# Fitting a nanobody to a Spirosoma hydrolase

How does a binder grip a surface where greasy side chains sit among charged ones, much of it built from loops? It has to cover the nonpolar patches without stranding a charge away from water. That was the problem posed by this site on an alpha/beta hydrolase family protein from Spirosoma. All structures and outcomes below came from computation, so they are plausible predictions that no experiment has checked.

The target, possibly one domain of the protein: MNKAILCLLLLSVSLKTIGQDVIDNQYSVFRILTGQDTTTFIVVGNQDELKKRKPLLIFRQGSMPIPLFGRYQRGTAAIIFPFKVKDYLNQYHIVAIAKPGVALMADSATMARTVETRDPRFSSQKYLDHNYLDFYVNQTNQVINYLVKQPFVDKAKVAICGGSEGYPIAIKVAATNRKVTHLIGFSGLLEGRWQAQLRETRERANLGEYT

The starting nanobody: EVQLVESGGGLVQPGGSLRLSCAASGRTSSLKQYAWFRQAPGQEREFVAGINLVTEIELYADSVRGRFTNSRDNSKNTLYLQMNSLRAEDTAVYYCAAVRSAEGFIAVVPRKDFYWGQGTLVTVSS

Numbering runs sequentially along each chain, without an antibody scheme. At the start, the nanobody's CDR2 loop lay against target A77, I79 and P82 to K84, its framework met target R71 and Q73, and CDR3 reached across to the helix bearing target M111 and V115. Every replacement was in the nanobody, and each mutant was built from and compared with the best design so far.

## G104T

G104, in CDR3, formed a backbone hydrogen bond with target I80. Threonine was predicted to be neutral and was not kept. T104 leaned on target I79, while the backbone bonds from nanobody positions 104 and 105 disappeared. New packing may have offset the lost bonds.

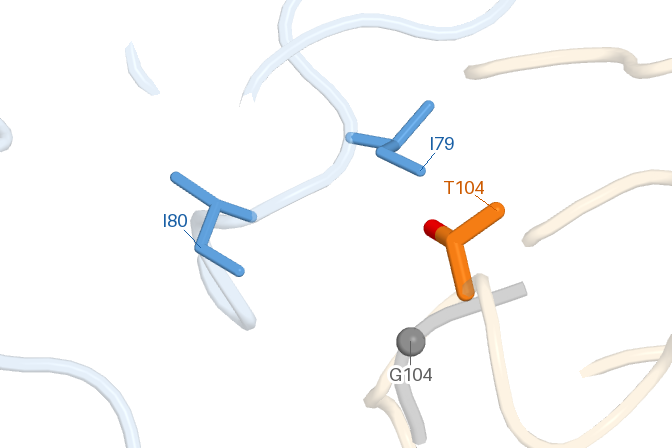
G104T beside target I79 and I80, with the old side chain gray, the new one orange and target residues blue. Only one of the repeated predictions is pictured each time, with dashes for its possible hydrogen bonds; the text counts only contacts that most of the models share.

## E56M+L59D+F105L

In CDR2, E56 formed a salt bridge with target K84, and L59 covered target G70, R71 and I79. F105, in CDR3, touched and hydrogen-bonded to target I79. The modelled interaction got weaker. The nanobody shifted, L105 retained only the packing, and neither M56 nor D59 found a lasting partner. Giving up both a charge pair and a nonpolar contact probably hurt.

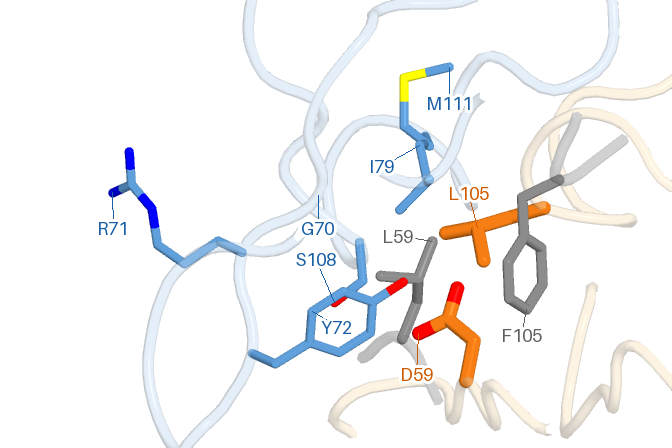
L59D and F105L with target G70, R71, I79 and M111.

## I57V+G104T+V108Y

I57 rested on target A77, G104 bonded to target I80, and V108 in CDR3 touched target M111. The combination was predicted to be beneficial and became the best design so far. In a shifted pose, V57 only grazed target A77 and A78, T104 met target I79, and Y108 spread over target A106, S108 and M111. The broad ring is an appealing explanation, although its effect was not isolated.

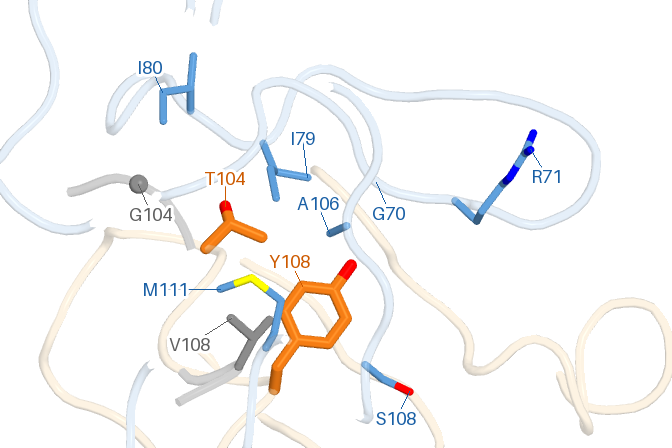
V108Y and G104T with target I79, I80, A106, S108 and M111.

## F105Y+Y108V+F114D

F105 now lay against target I66, M111 and V115, Y108 held its new patch, and F114 in CDR3 had no stable partner. These replacements were predicted to be strongly deleterious. Y105 added target E116 to its contacts, and D114 stayed unengaged. V108 reached target A112 and E116 but abandoned A106 and S108, a possible cause of the decline.

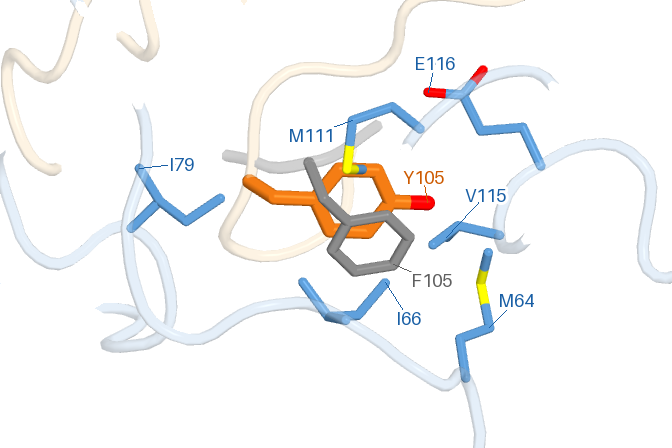
F105Y with target I66, M111, V115 and E116.

## Y108E

Y108 covered target A106, S108 and M111. With glutamate there, the modelled interaction weakened. E108 merely brushed target I79, S108 and M111, and framework F47 lost target S108. This single replacement showed that position 108 mattered, probably because a ring covers this uncharged patch better than a water-seeking carboxylate.

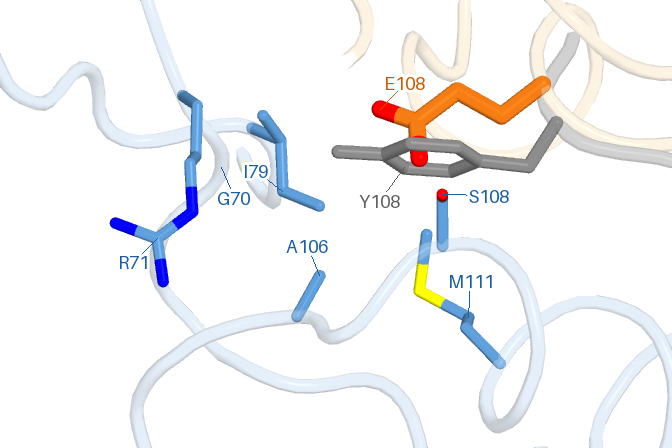
Y108E with target I79, A106, S108 and M111.

## E103F+F105Y+Y108V

E103, in CDR3, skimmed target S164. F105 touched target I66, M111 and V115, and Y108 covered the adjacent patch. The mutant was predicted to be highly damaging. The pose moved, with F103 reaching target P82, G163, S164 and F186, and Y105 meeting target I79 and M111. V108 retained only target M111, so the missing ring was again a suspect.

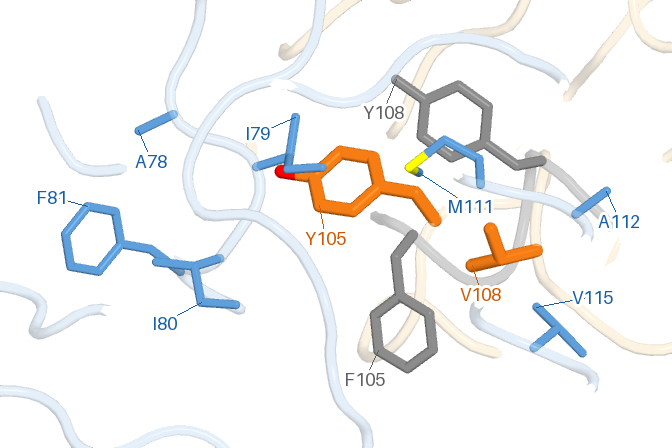
Y108V and F105Y with target I79, M111, A112 and V115.

## F105Y

F105 sat against target I66, M111 and V115. Adding only a hydroxyl was predicted to be advantageous, and this became the best design so far. Y105 kept target I66 and V115 without gaining a partner, so the contacts did not explain the benefit. The result did suggest that other replacements had dragged down the earlier mutants containing F105Y.

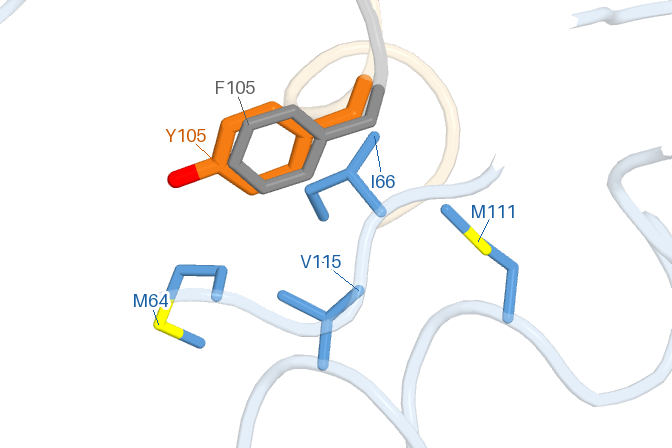
F105Y with target M64, I66, M111 and V115.

## E56R+Y108R+P110K

E56 paired with target K84, Y108 covered target A106, S108 and M111, and P110 in CDR3 grazed target A112. Making them all positive was predicted to be severely deleterious. The nanobody could not be placed reliably, leaving no contacts to interpret. Repulsion between R56 and target K84 may have contributed, as may losing the tyrosine.

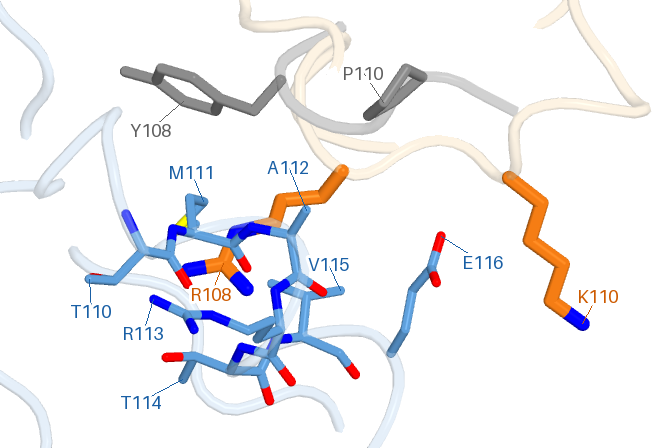
Y108R and P110K laid onto the parent design's pose, near target M111, A112 and E116.

## E58W+A102L+Y108K

E58, in CDR2, touched target Y72. A102, in CDR3, lightly met target P82, and Y108 occupied its usual patch. The modelled interaction became much weaker, again without a trustworthy pose. Lysine plausibly suited the patch poorly, but the bulkier residues at 58 and 102 could also have been responsible.

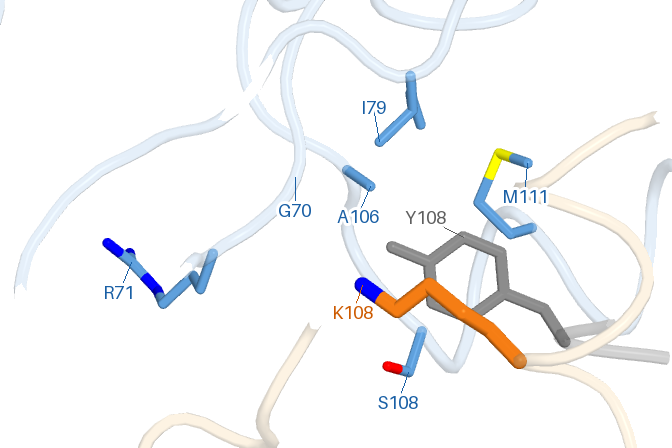
Y108K with target A106, S108 and M111.

## A102I+E103F+D113M

A102 just reached target P82, while E103 and D113, also in CDR3, had no lasting partners. This mutant was predicted to be beneficial and took over as the best design so far. I102 and F103 both settled against target P82 and F186, and nanobody R111 met target E116. M113 remained unengaged. Covering the nonpolar proline and phenylalanine probably helped, though no single replacement could be credited.

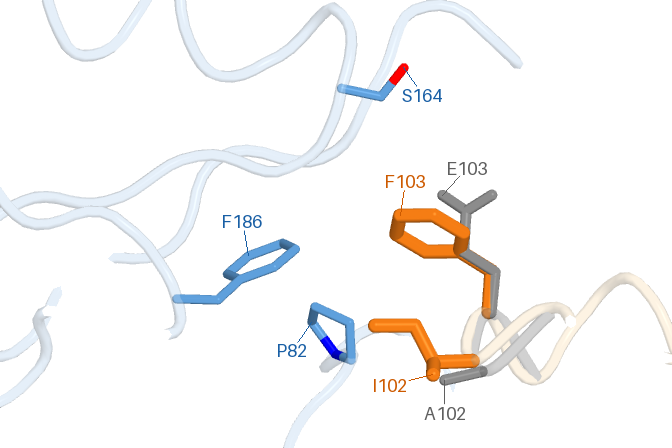
E103F and A102I with target P82, S164 and F186.

## V99S

V99, near the start of CDR3, made no persistent contact with the target. Serine was nevertheless predicted to be deleterious. It made none either, so the contacts offered no explanation. The valine may have supported the loop's shape.

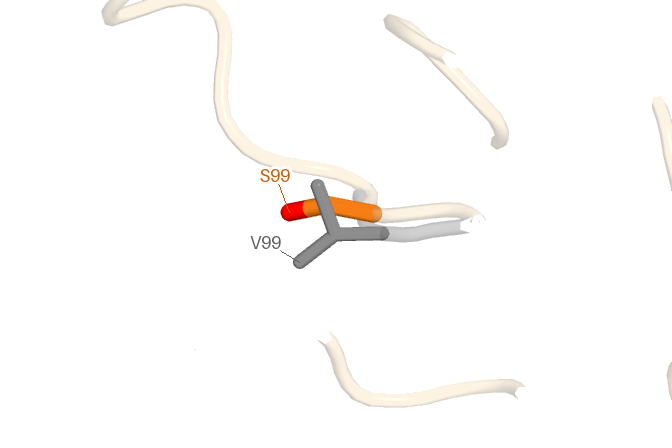
V99S, with no target residue close enough to draw.

## T55S+Y108V+M113L

T55, in CDR2, rested on target P82 and F83. Y108 covered target A106, S108 and M111, and M113 had no partner. A weaker modelled interaction followed. The pose shifted, S55 only skimmed target A78, and L113 stayed free. V108 left the patch, making a backbone hydrogen bond to target E116. Shrinking the side chains at 55 and 108 likely loosened the fit.

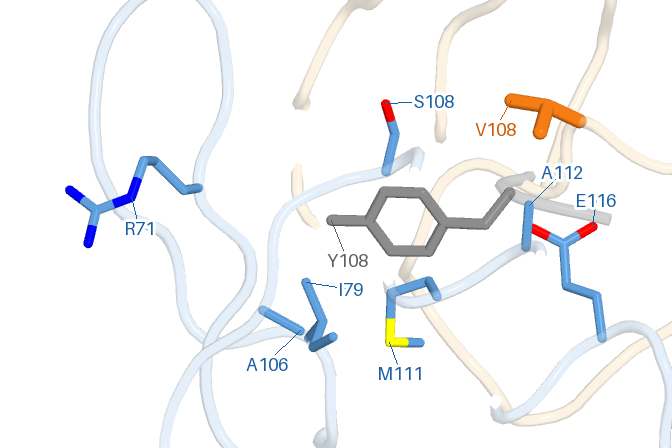
Y108V with target A106, S108, M111 and E116.

## E58M+Y105L+V109I

E58 touched target Y72, Y105 lay on target I66 and V115, and V109 in CDR3 met target A112, V115 and E116. The set was predicted to be very damaging. M58 only grazed target R71 and Y72, L105 touched target I66 and M111, and I109 kept just target V115. Shape may have mattered more here than greasiness, though the individual effects remained unresolved.

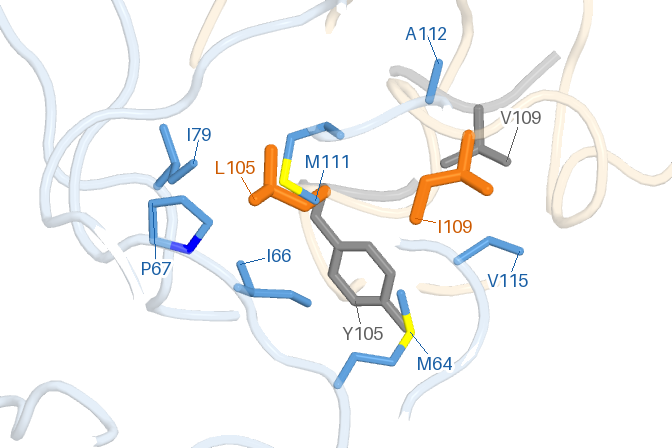
Y105L and V109I with target I66, M111, A112 and V115.

## I102P+Y108V+F114N

I102 covered target P82 and F186, Y108 spanned target A106, S108 and M111, and F114 had no partner. The modelled interaction weakened sharply. Neither P102 nor N114 engaged the target, and V108 moved toward target A112 and E116 while keeping M111. Reduced coverage of both patches was a likely cause, and proline may also have constrained the loop.

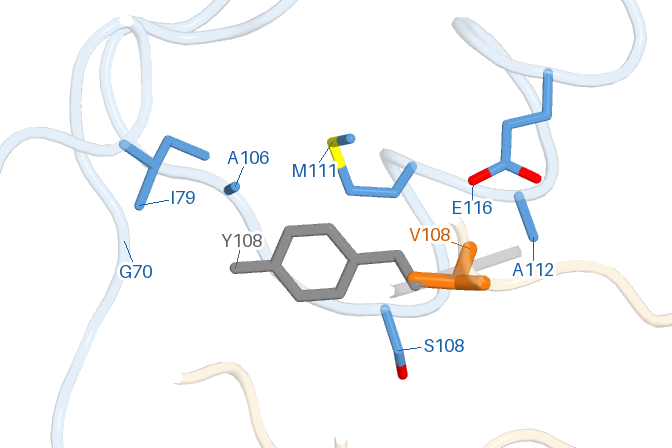
Y108V with target A106, S108, M111, A112 and E116.

## A107L

A107, in CDR3, had no regular contact with the target. Leucine was predicted to be tolerated, with no real gain, and was not carried forward. It found no partner either, suggesting that the extra bulk lay outside the interface.

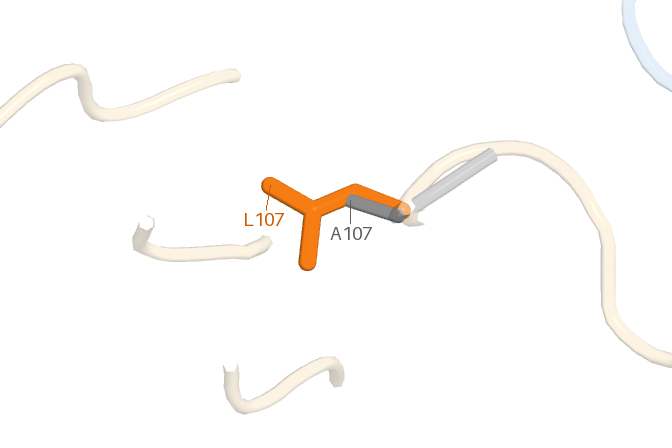
A107L, with no target residue near enough to show.

## V57I+I102A+Y108V

V57 brushed target A77, A78 and I79, I102 covered target P82 and F186, and Y108 held its patch. Restoring these starting residues was predicted to be strongly deleterious. I57 sat more firmly on target A77 and I79, but A102 lost contact, and V108 traded target A106 for A112. The smaller CDR3 side chains probably cost more than I57 could recover.

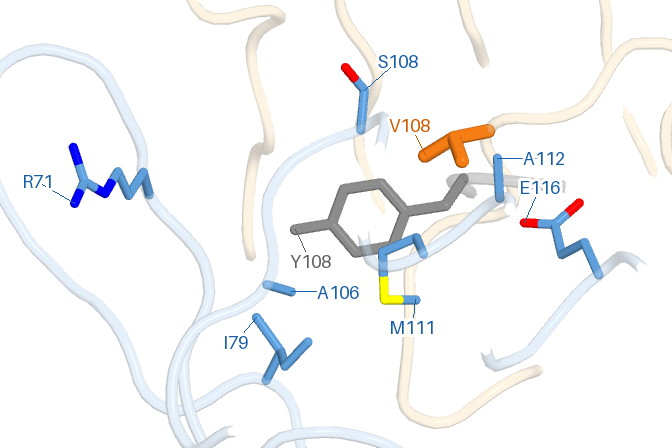
Y108V with target A106, S108, M111 and A112.

## V57I+F103Y+Y108V

V57 skimmed target A77 to I79, F103 lay against target P82 and F186, and Y108 covered target A106, S108 and M111. Here the modelled interaction got far weaker. I57 met target A77, Y103 kept target P82 but lost F186, and V108 again missed target A106. A hydroxyl may suit the spot near target F186 poorly, but the accompanying replacements left that uncertain.

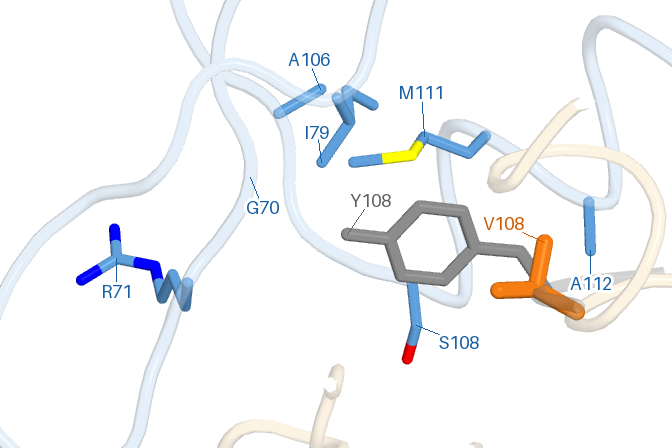
Y108V with target I79, A106, S108, M111 and A112.

## What this target wants

The best design overall carried I57V+A102I+E103F+G104T+F105Y+V108Y+D113M. It had a confidently modelled interface and was predicted to be a large improvement on the start.

Its sequence: EVQLVESGGGLVQPGGSLRLSCAASGRTSSLKQYAWFRQAPGQEREFVAGINLVTEVELYADSVRGRFTNSRDNSKNTLYLQMNSLRAEDTAVYYCAAVRSIFTYIAYVPRKMFYWGQGTLVTVSS

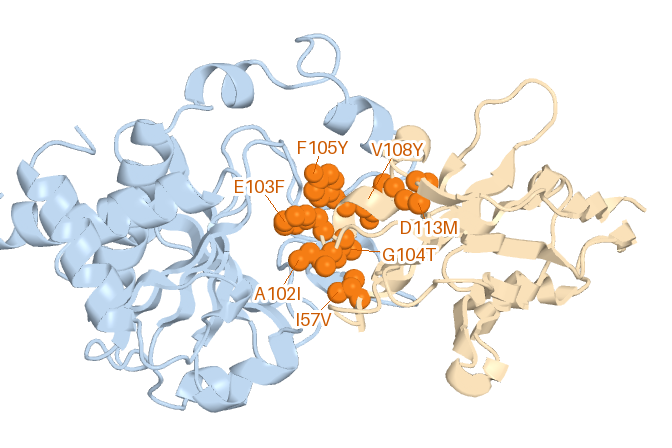
The final complex, with the target pale blue, the nanobody pale orange and side chains that differ from the start as orange spheres.

The predictions favored a CDR3 that covered the target's nonpolar patches with large, well-fitted side chains. They preferred tyrosine at nanobody position 108, over target A106, S108 and M111, and tyrosine rather than phenylalanine at 105, against target I66 and V115. Both had support from single replacements. Nonpolar I102 and F103 on target P82 and F186 were favored as part of a group, while T104 and V109 supplied smaller side chains against target I79 and the V115 helix, respectively.

Around these, the best model retained nanobody T55 on target P82 and F83, E58 on target Y72, and L59 on target G70 and I79. Nanobody E56, D62 and R111 formed salt bridges with target K84, R71 and E116, respectively, and the framework hydrogen-bonded to the target's R71 to Q73 loop.

The predictions argued against charge or a small side chain at 108, since every mutant that removed that tyrosine fared worse, although valine, arginine and lysine replaced it only in combinations. With the same caution, they disfavored removing the acid at 56, shrinking 102, or placing leucine at 105. They also favored keeping V99, even though it had no steady hold on the target, and gave no reward for extra bulk at 107.